# Fitting a minibinder to a restriction endonuclease

How does a small protein grip a surface where nonpolar side chains sit among charges and hydrogen-bonding groups? On this restriction endonuclease, a proline and a leucine lie beside arginine, asparagine and serine, so a binder has to cover hydrocarbon without stranding polar atoms. Every structure and binding outcome below was computed from a modeled interface, and none was measured.

Target sequence: MPSPEEEPVEEQVNFYEDTRARADELISDIIARIDPYDFQDLVAAVLRAMGFRTRVSPPGPDGGTDIVAHPDPLGFEQPRICVQVKHTKGSTGAPDVRNFRATLGPDDKGLFVSTGGFSSDANREPLRAGPALTLMDRDRFVDLLTEHYEQMEPEYQAMVPLRKVYIPVKTE

Starting binder, 82 residues: SREDKRFLNRVTQNLVRALLRLREDGANPKDYFLRVVVVAKRSMHKRVTKEVEETFKDAKAEGMDFKYEIEFILPEDAALLQ

At the start, the binder's first two helices lay against the target helix carrying S120, N123, R124, P126 and L127. The binder's first strand and the loop before it ran along target residues 9 to 16. Each design was made from the running best and compared with it.

## The middle of helix 1

The first design, V16W+R17K+E51T, was predicted to diminish binding greatly. Binder V16, in helix 1, had nestled against target R124, P126 and L127, while its neighbor R17 faced the like charge of target R140. In helix 2, E51 had hydrogen-bonded to target S120 and formed a salt bridge with R124. The variant could not be placed reliably, so its contacts are unknown. Tryptophan's bulk and the loss of the glutamate are both plausible causes.

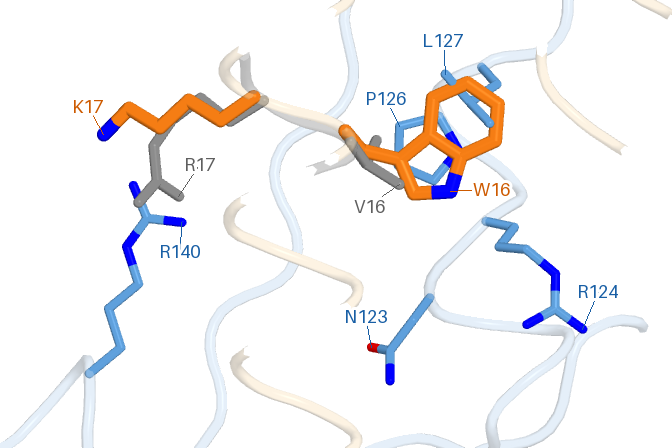
V16W and R17K, laid onto the earlier pose near target N123, R124, P126, L127 and R140, with old side chains gray, new ones orange and target residues blue. Here and below, any dashes link polar atoms that lie close in one sampled model; the text counts only contacts that most of the models share.

With V16H alone, predicted binding was also far weaker, and again no trustworthy pose emerged. Histidine is larger and more polar than valine, which suggests that the spot against target P126 and L127 suits a compact nonpolar group.

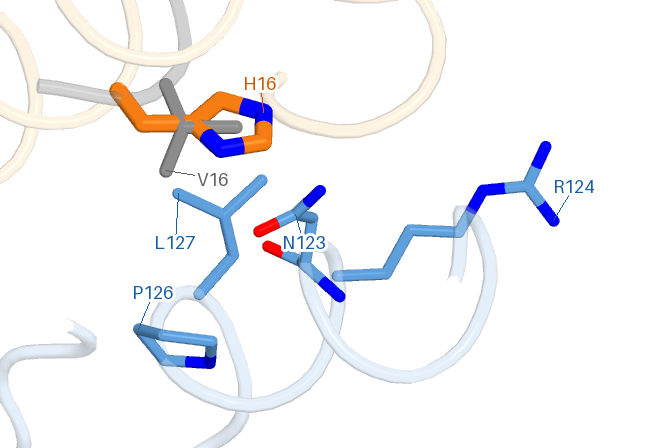
V16H beside target N123, R124, P126 and L127.

## The strand and its approach loop

Y32H was predicted to be harmful. In the binder loop, tyrosine had rested against target E11, whereas histidine touched V9 instead. The smaller ring may have covered this stretch of the target less well.

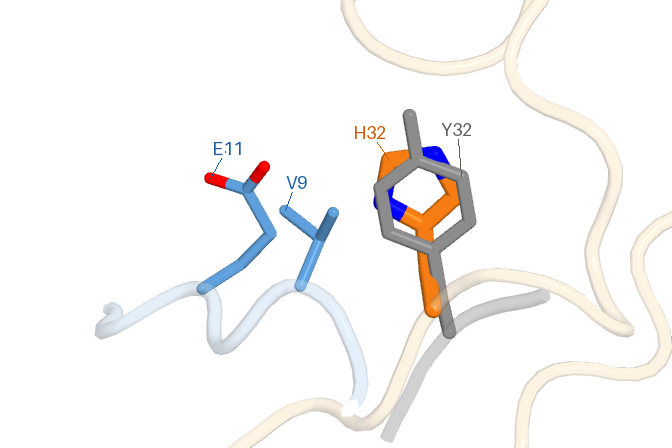
Y32H with target V9 and E11.

Predicted binding was weaker for R17E+D31G+V39I. Binder E17 turned the repulsion with target R140 into a salt bridge, but other contacts frayed. D31 had shared a backbone hydrogen bond with target V9, and glycine only grazed P8. V39 had leaned on target Y16, and isoleucine just brushed F15 and Y16. Binder L15 also lost target F15, while Y32 and the F33 backbone let go of E11. These losses may have outweighed the new charge pair.

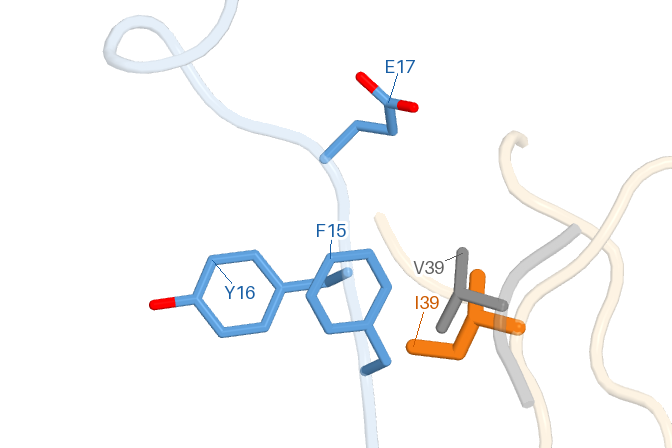
V39I with target F15, Y16 and E17.

On its own, V39I was predicted to diminish binding. This strand residue kept its contact with target Y16 and gained a backbone hydrogen bond to F15, while binder Y32 moved from target E11 to V9. Y32H had caused the same switch, a possible link, but the local contacts offer no clear explanation.

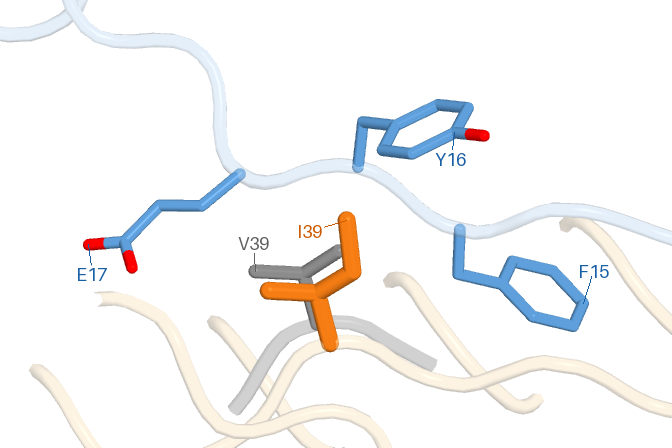
V39I beside target F15, Y16 and E17.

## The C-terminus and the strand

Q82I was predicted to be harmless, with no real gain. Neither side chain at the binder's last position engaged the target consistently. The binder nevertheless settled differently: its N14 and L15 left target F15, and D31 lost its backbone bond to target V9. Those contacts were apparently dispensable.

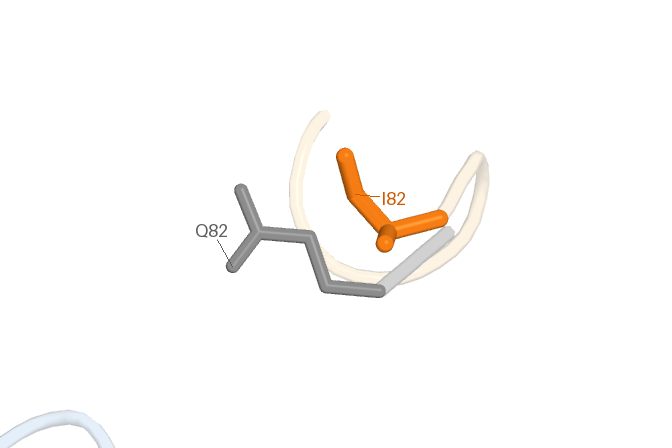
Q82I, with the old binder laid onto the new pose and no target residue near enough to draw.

R35L left predicted binding about the same. In the binder strand, arginine had formed a salt bridge with target E10, touched Q12, and made backbone hydrogen bonds to E11 and V13. Leucine kept none of this, and the binder moved, shedding the same F15 and V9 contacts as with Q82I. The strand pairing therefore seemed to contribute less than its appearance suggested.

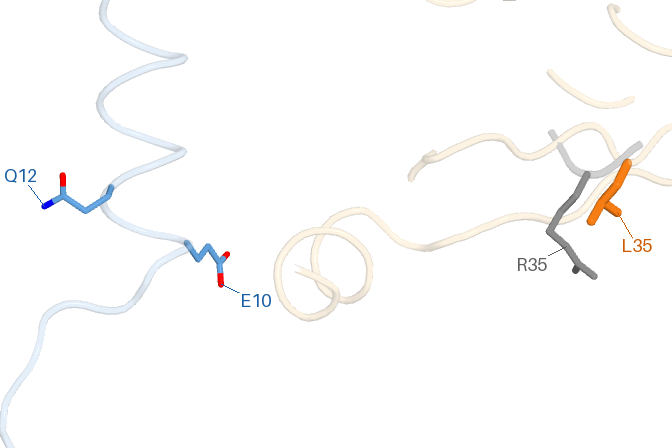
R35L with target E10 and Q12.

V39R was predicted to boost binding and became the running best. Valine's contact with target Y16 disappeared, and arginine found no lasting partner. The binder again repositioned and released target F15 and V9. Since the previous two designs did that without benefit, the contacts do not explain this gain.

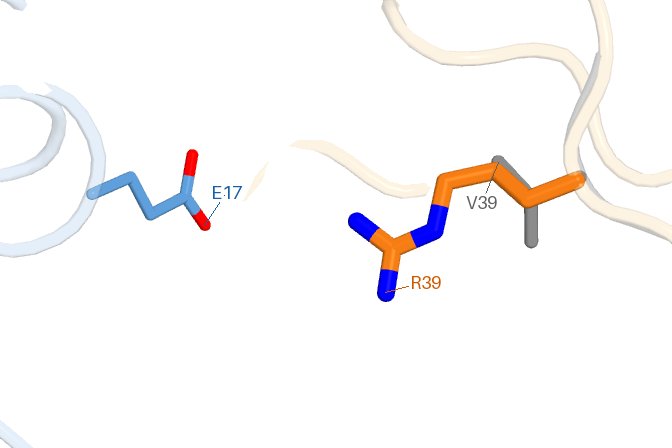
V39R near target E17, with the old binder laid onto the new pose.

## The helices facing target N123 and L127

For T12F+L20V+M64Y, predicted binding was much weaker. In binder helix 1, T12 had touched target N123, but phenylalanine made no consistent contact, and nearby N9 lost its hydrogen bond to N123. V20 still reached target P126 and L127 as leucine had. In a binder loop, Y64 only skimmed L127, which methionine had covered. Binder R6 gained contact with target D139. Either aromatic ring could have been a poor fit, but neither was tested alone.

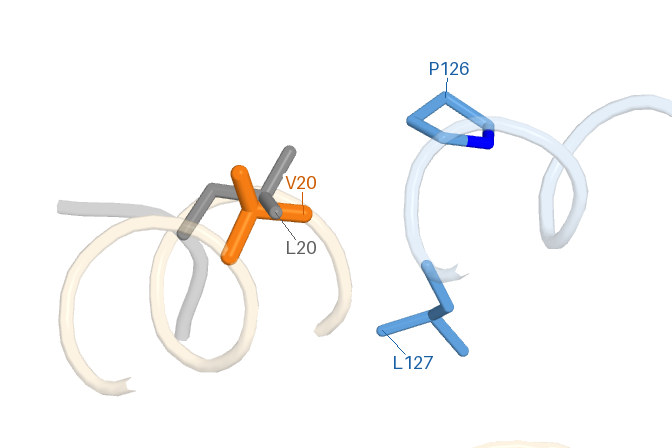
L20V against target P126 and L127.

S43E made no appreciable difference to predicted binding. This position in binder helix 2 stayed clear of the target as either serine or glutamate, so the added charge had no evident partner.

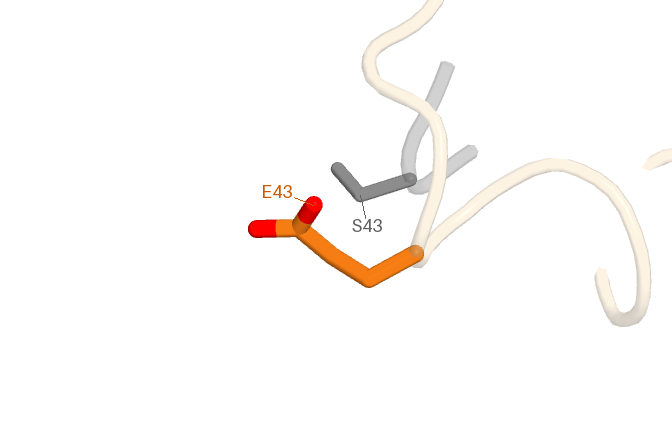
S43E, with no target residue close enough to draw.

T12I was predicted to be helpful and joined V39R in the running best. Where threonine had touched only target N123, isoleucine spanned S120, N123 and R124. Contacts around R124 rearranged: binder E51 and T55 gained hydrogen bonds to it, the former involving backbone, while V16 lost touch with it and D58 lost its salt bridge. E51 also released target S120. Isoleucine keeps threonine's branching but is longer and nonpolar, and probably fitted better over the carbon portions of these polar residues.

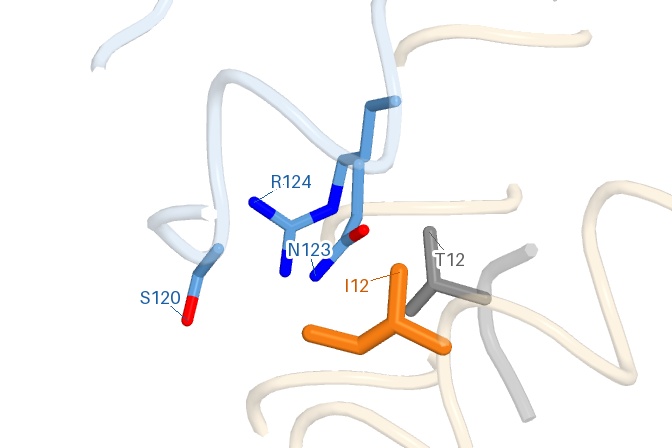
T12I against target S120, N123 and R124.

I12Q+V16T+L81Y was predicted to be very harmful. Binder Q12 hydrogen-bonded to target N123 and the S120 backbone but no longer reached R124. T16 still touched target L127, and position 81, in helix 3, stayed off the interface. As the binder shifted, the E51 and D58 contacts reverted to their earlier pattern, T55 lost its bond to R124, and N9 lost one to the target F118 backbone. Making positions 12 and 16 polar likely cost more than the new hydrogen bonds repaid.

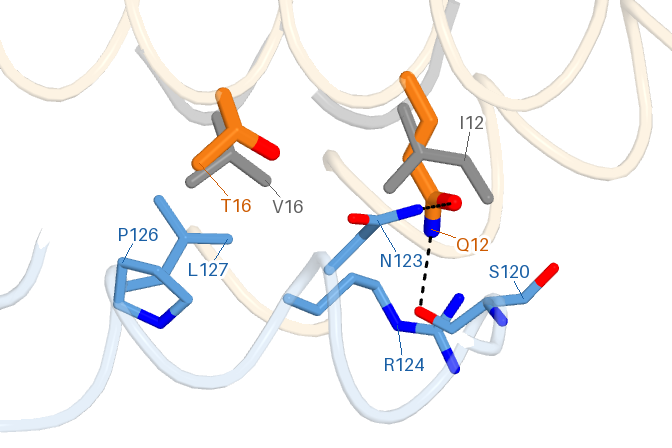
I12Q and V16T with target S120, N123, R124, P126 and L127.

## The polar flank of helix 1

N9F+Q13Y+L19W was predicted to diminish binding sharply. Binder N9 had hydrogen-bonded to target S120, N123 and the F118 backbone, Q13 had bonded to N123 and D137, and L19 had lain against L127. No dependable pose was found for the variant. The large rings may have disrupted the polar network or crowded the helix, though their separate effects are unknown.

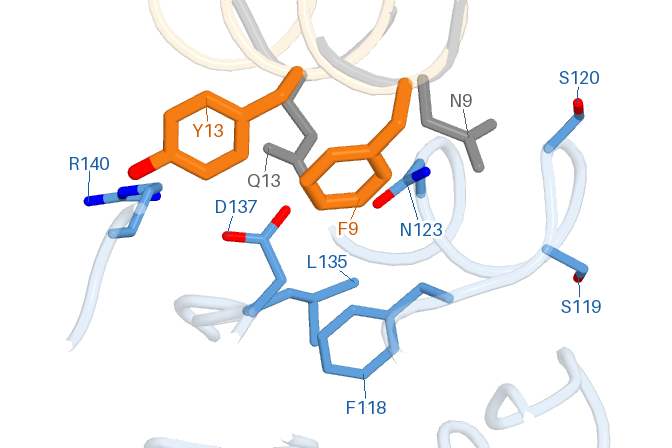
N9F and Q13Y, laid onto the earlier pose near target F118, S120, N123, L135 and D137.

R17E alone left predicted binding essentially unchanged and was not kept. It again replaced repulsion from target R140 with a salt bridge, but binder R10 now lay close to R140. At target R124, binder V16 and T55 gained side-by-side contact, while I12 lost touch and the new hydrogen bonds from E51 and T55 disappeared. The gains and losses may have cancelled.

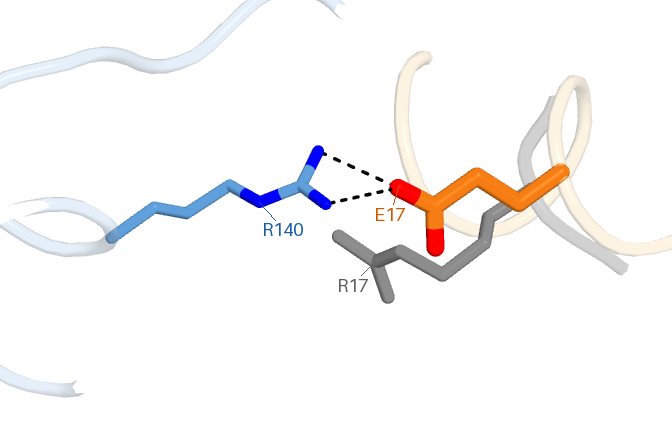
R17E facing target R140.

With N9S+R17E+L20V, predicted binding was stronger, and all three substitutions entered the running best. Binder S9 kept the hydrogen bond to target N123 but dropped those to F118 and S120. E17 paired with target R140, and V20 held L127 while giving up P126. Binder V16 and T55 closed against target R124 and D58 regained its salt bridge there, although E51 lost its backbone-mediated bond. Because R17E alone had been neutral, one or both smaller side chains probably mattered, perhaps by letting the helices seat better.

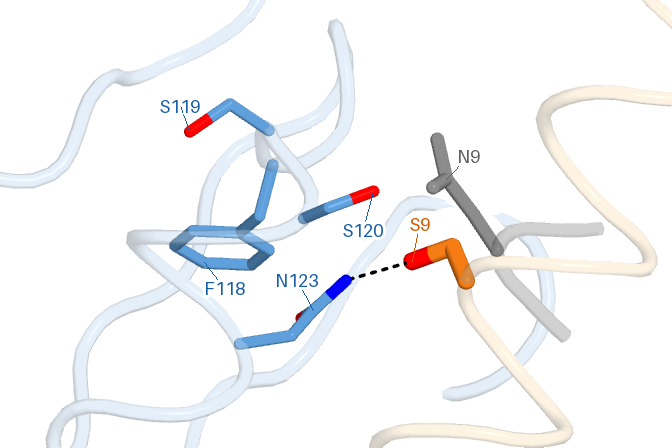
N9S with target F118, S119, S120 and N123.

S9N+A27V+K67A was predicted to be harmful. Binder loop positions 27 and 67 had no regular target contact before or after. Asparagine kept the bond to target N123 and restored the one to the F118 backbone, while binder V20 regained P126 and E51 its backbone-mediated bond to R124. However, T55 lost its close fit against target R124 and D58 its salt bridge. This is consistent with serine suiting position 9 better, though the loop changes could have acted indirectly.

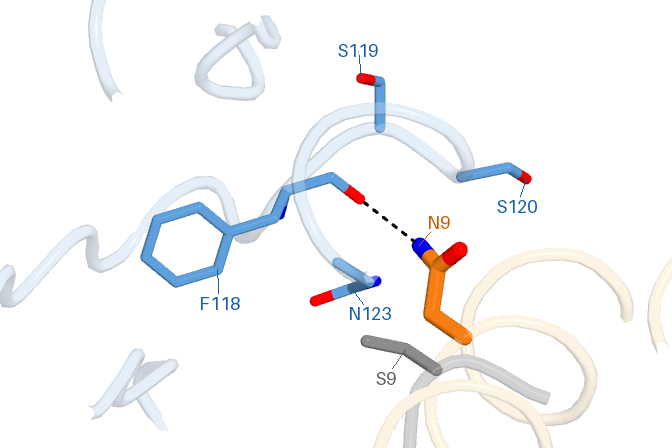
S9N with target F118, S119, S120 and N123.

## The contacts around target R124

Predicted binding was far weaker with I12Y+L19F+E54Q. Binder Y12 touched only target N123, giving up S120 and R124. F19 stayed on target L127, and in helix 2, Q54 lost the faint contact glutamate had with R124. The binder moved, separating S9 from target N123, V16 from R124 and V20 from L127. Its F7 met target Y16 and E17, and its D4 approached the like charge of that glutamate. As with T12F, a ring at position 12 may have been too bulky, though it was never isolated.

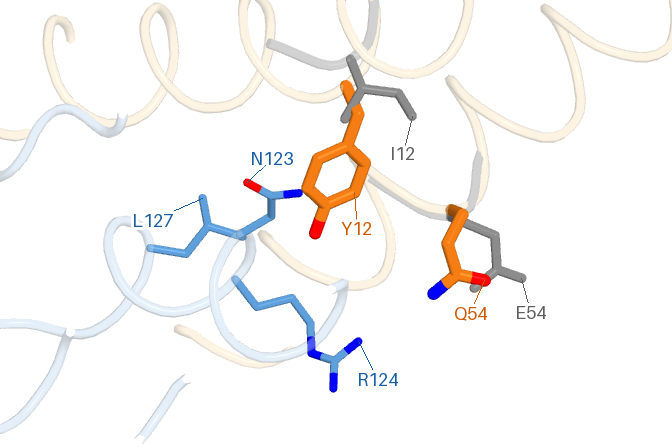
I12Y and E54Q near target N123, R124 and L127, with the old binder laid onto the new pose.

## The interface as a whole

The overall best design carried N9S+T12I+R17E+L20V+V39R. Its interface was modeled with confidence, and its predicted binding was far stronger than that of the starting binder.

Final sequence: SREDKRFLSRVIQNLVEALVRLREDGANPKDYFLRVVVRAKRSMHKRVTKEVEETFKDAKAEGMDFKYEIEFILPEDAALLQ

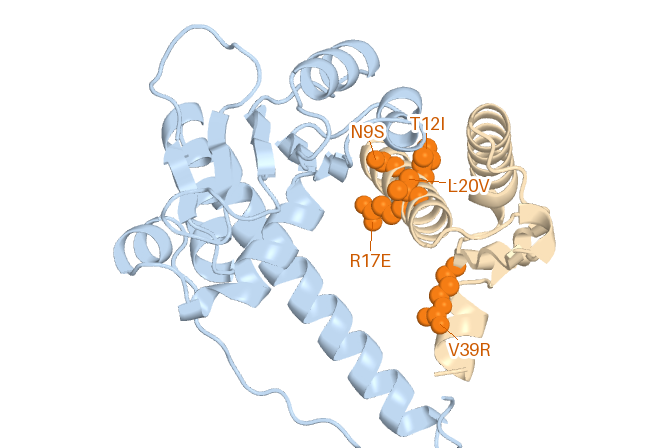
The final complex, with the target pale blue, the binder pale orange and side chains that differ from the start as orange spheres.

The predictions favor a binder centered on the target helix from S120 to L127. They favor compact, branched nonpolar residues at binder positions 12 and 16, with isoleucine over target S120, N123 and R124, and valine against R124, P126 and L127. Binder L19, V20, A59 and M64 completed the nonpolar cover around target L127.

Around that core, the favored design offered polar partners. Binder S9 and Q13 hydrogen-bonded to target N123, R23 bonded to the backbone of P126 and L127, and the acidic E51 and D58 held R124. Binder R6 paired with target D139 and E17 with target R140, although R17E brought no predicted gain alone. The original strand contacts proved dispensable, and the benefit of binder R39 remained unexplained.

The predictions argue against histidine at binder position 16 and, less directly because the substitutions came in groups, against aromatic or polar replacements for I12 and V16 and new rings elsewhere on that face of helix 1. They also caution against adding a hydrogen bond or salt bridge at the expense of the surrounding fit.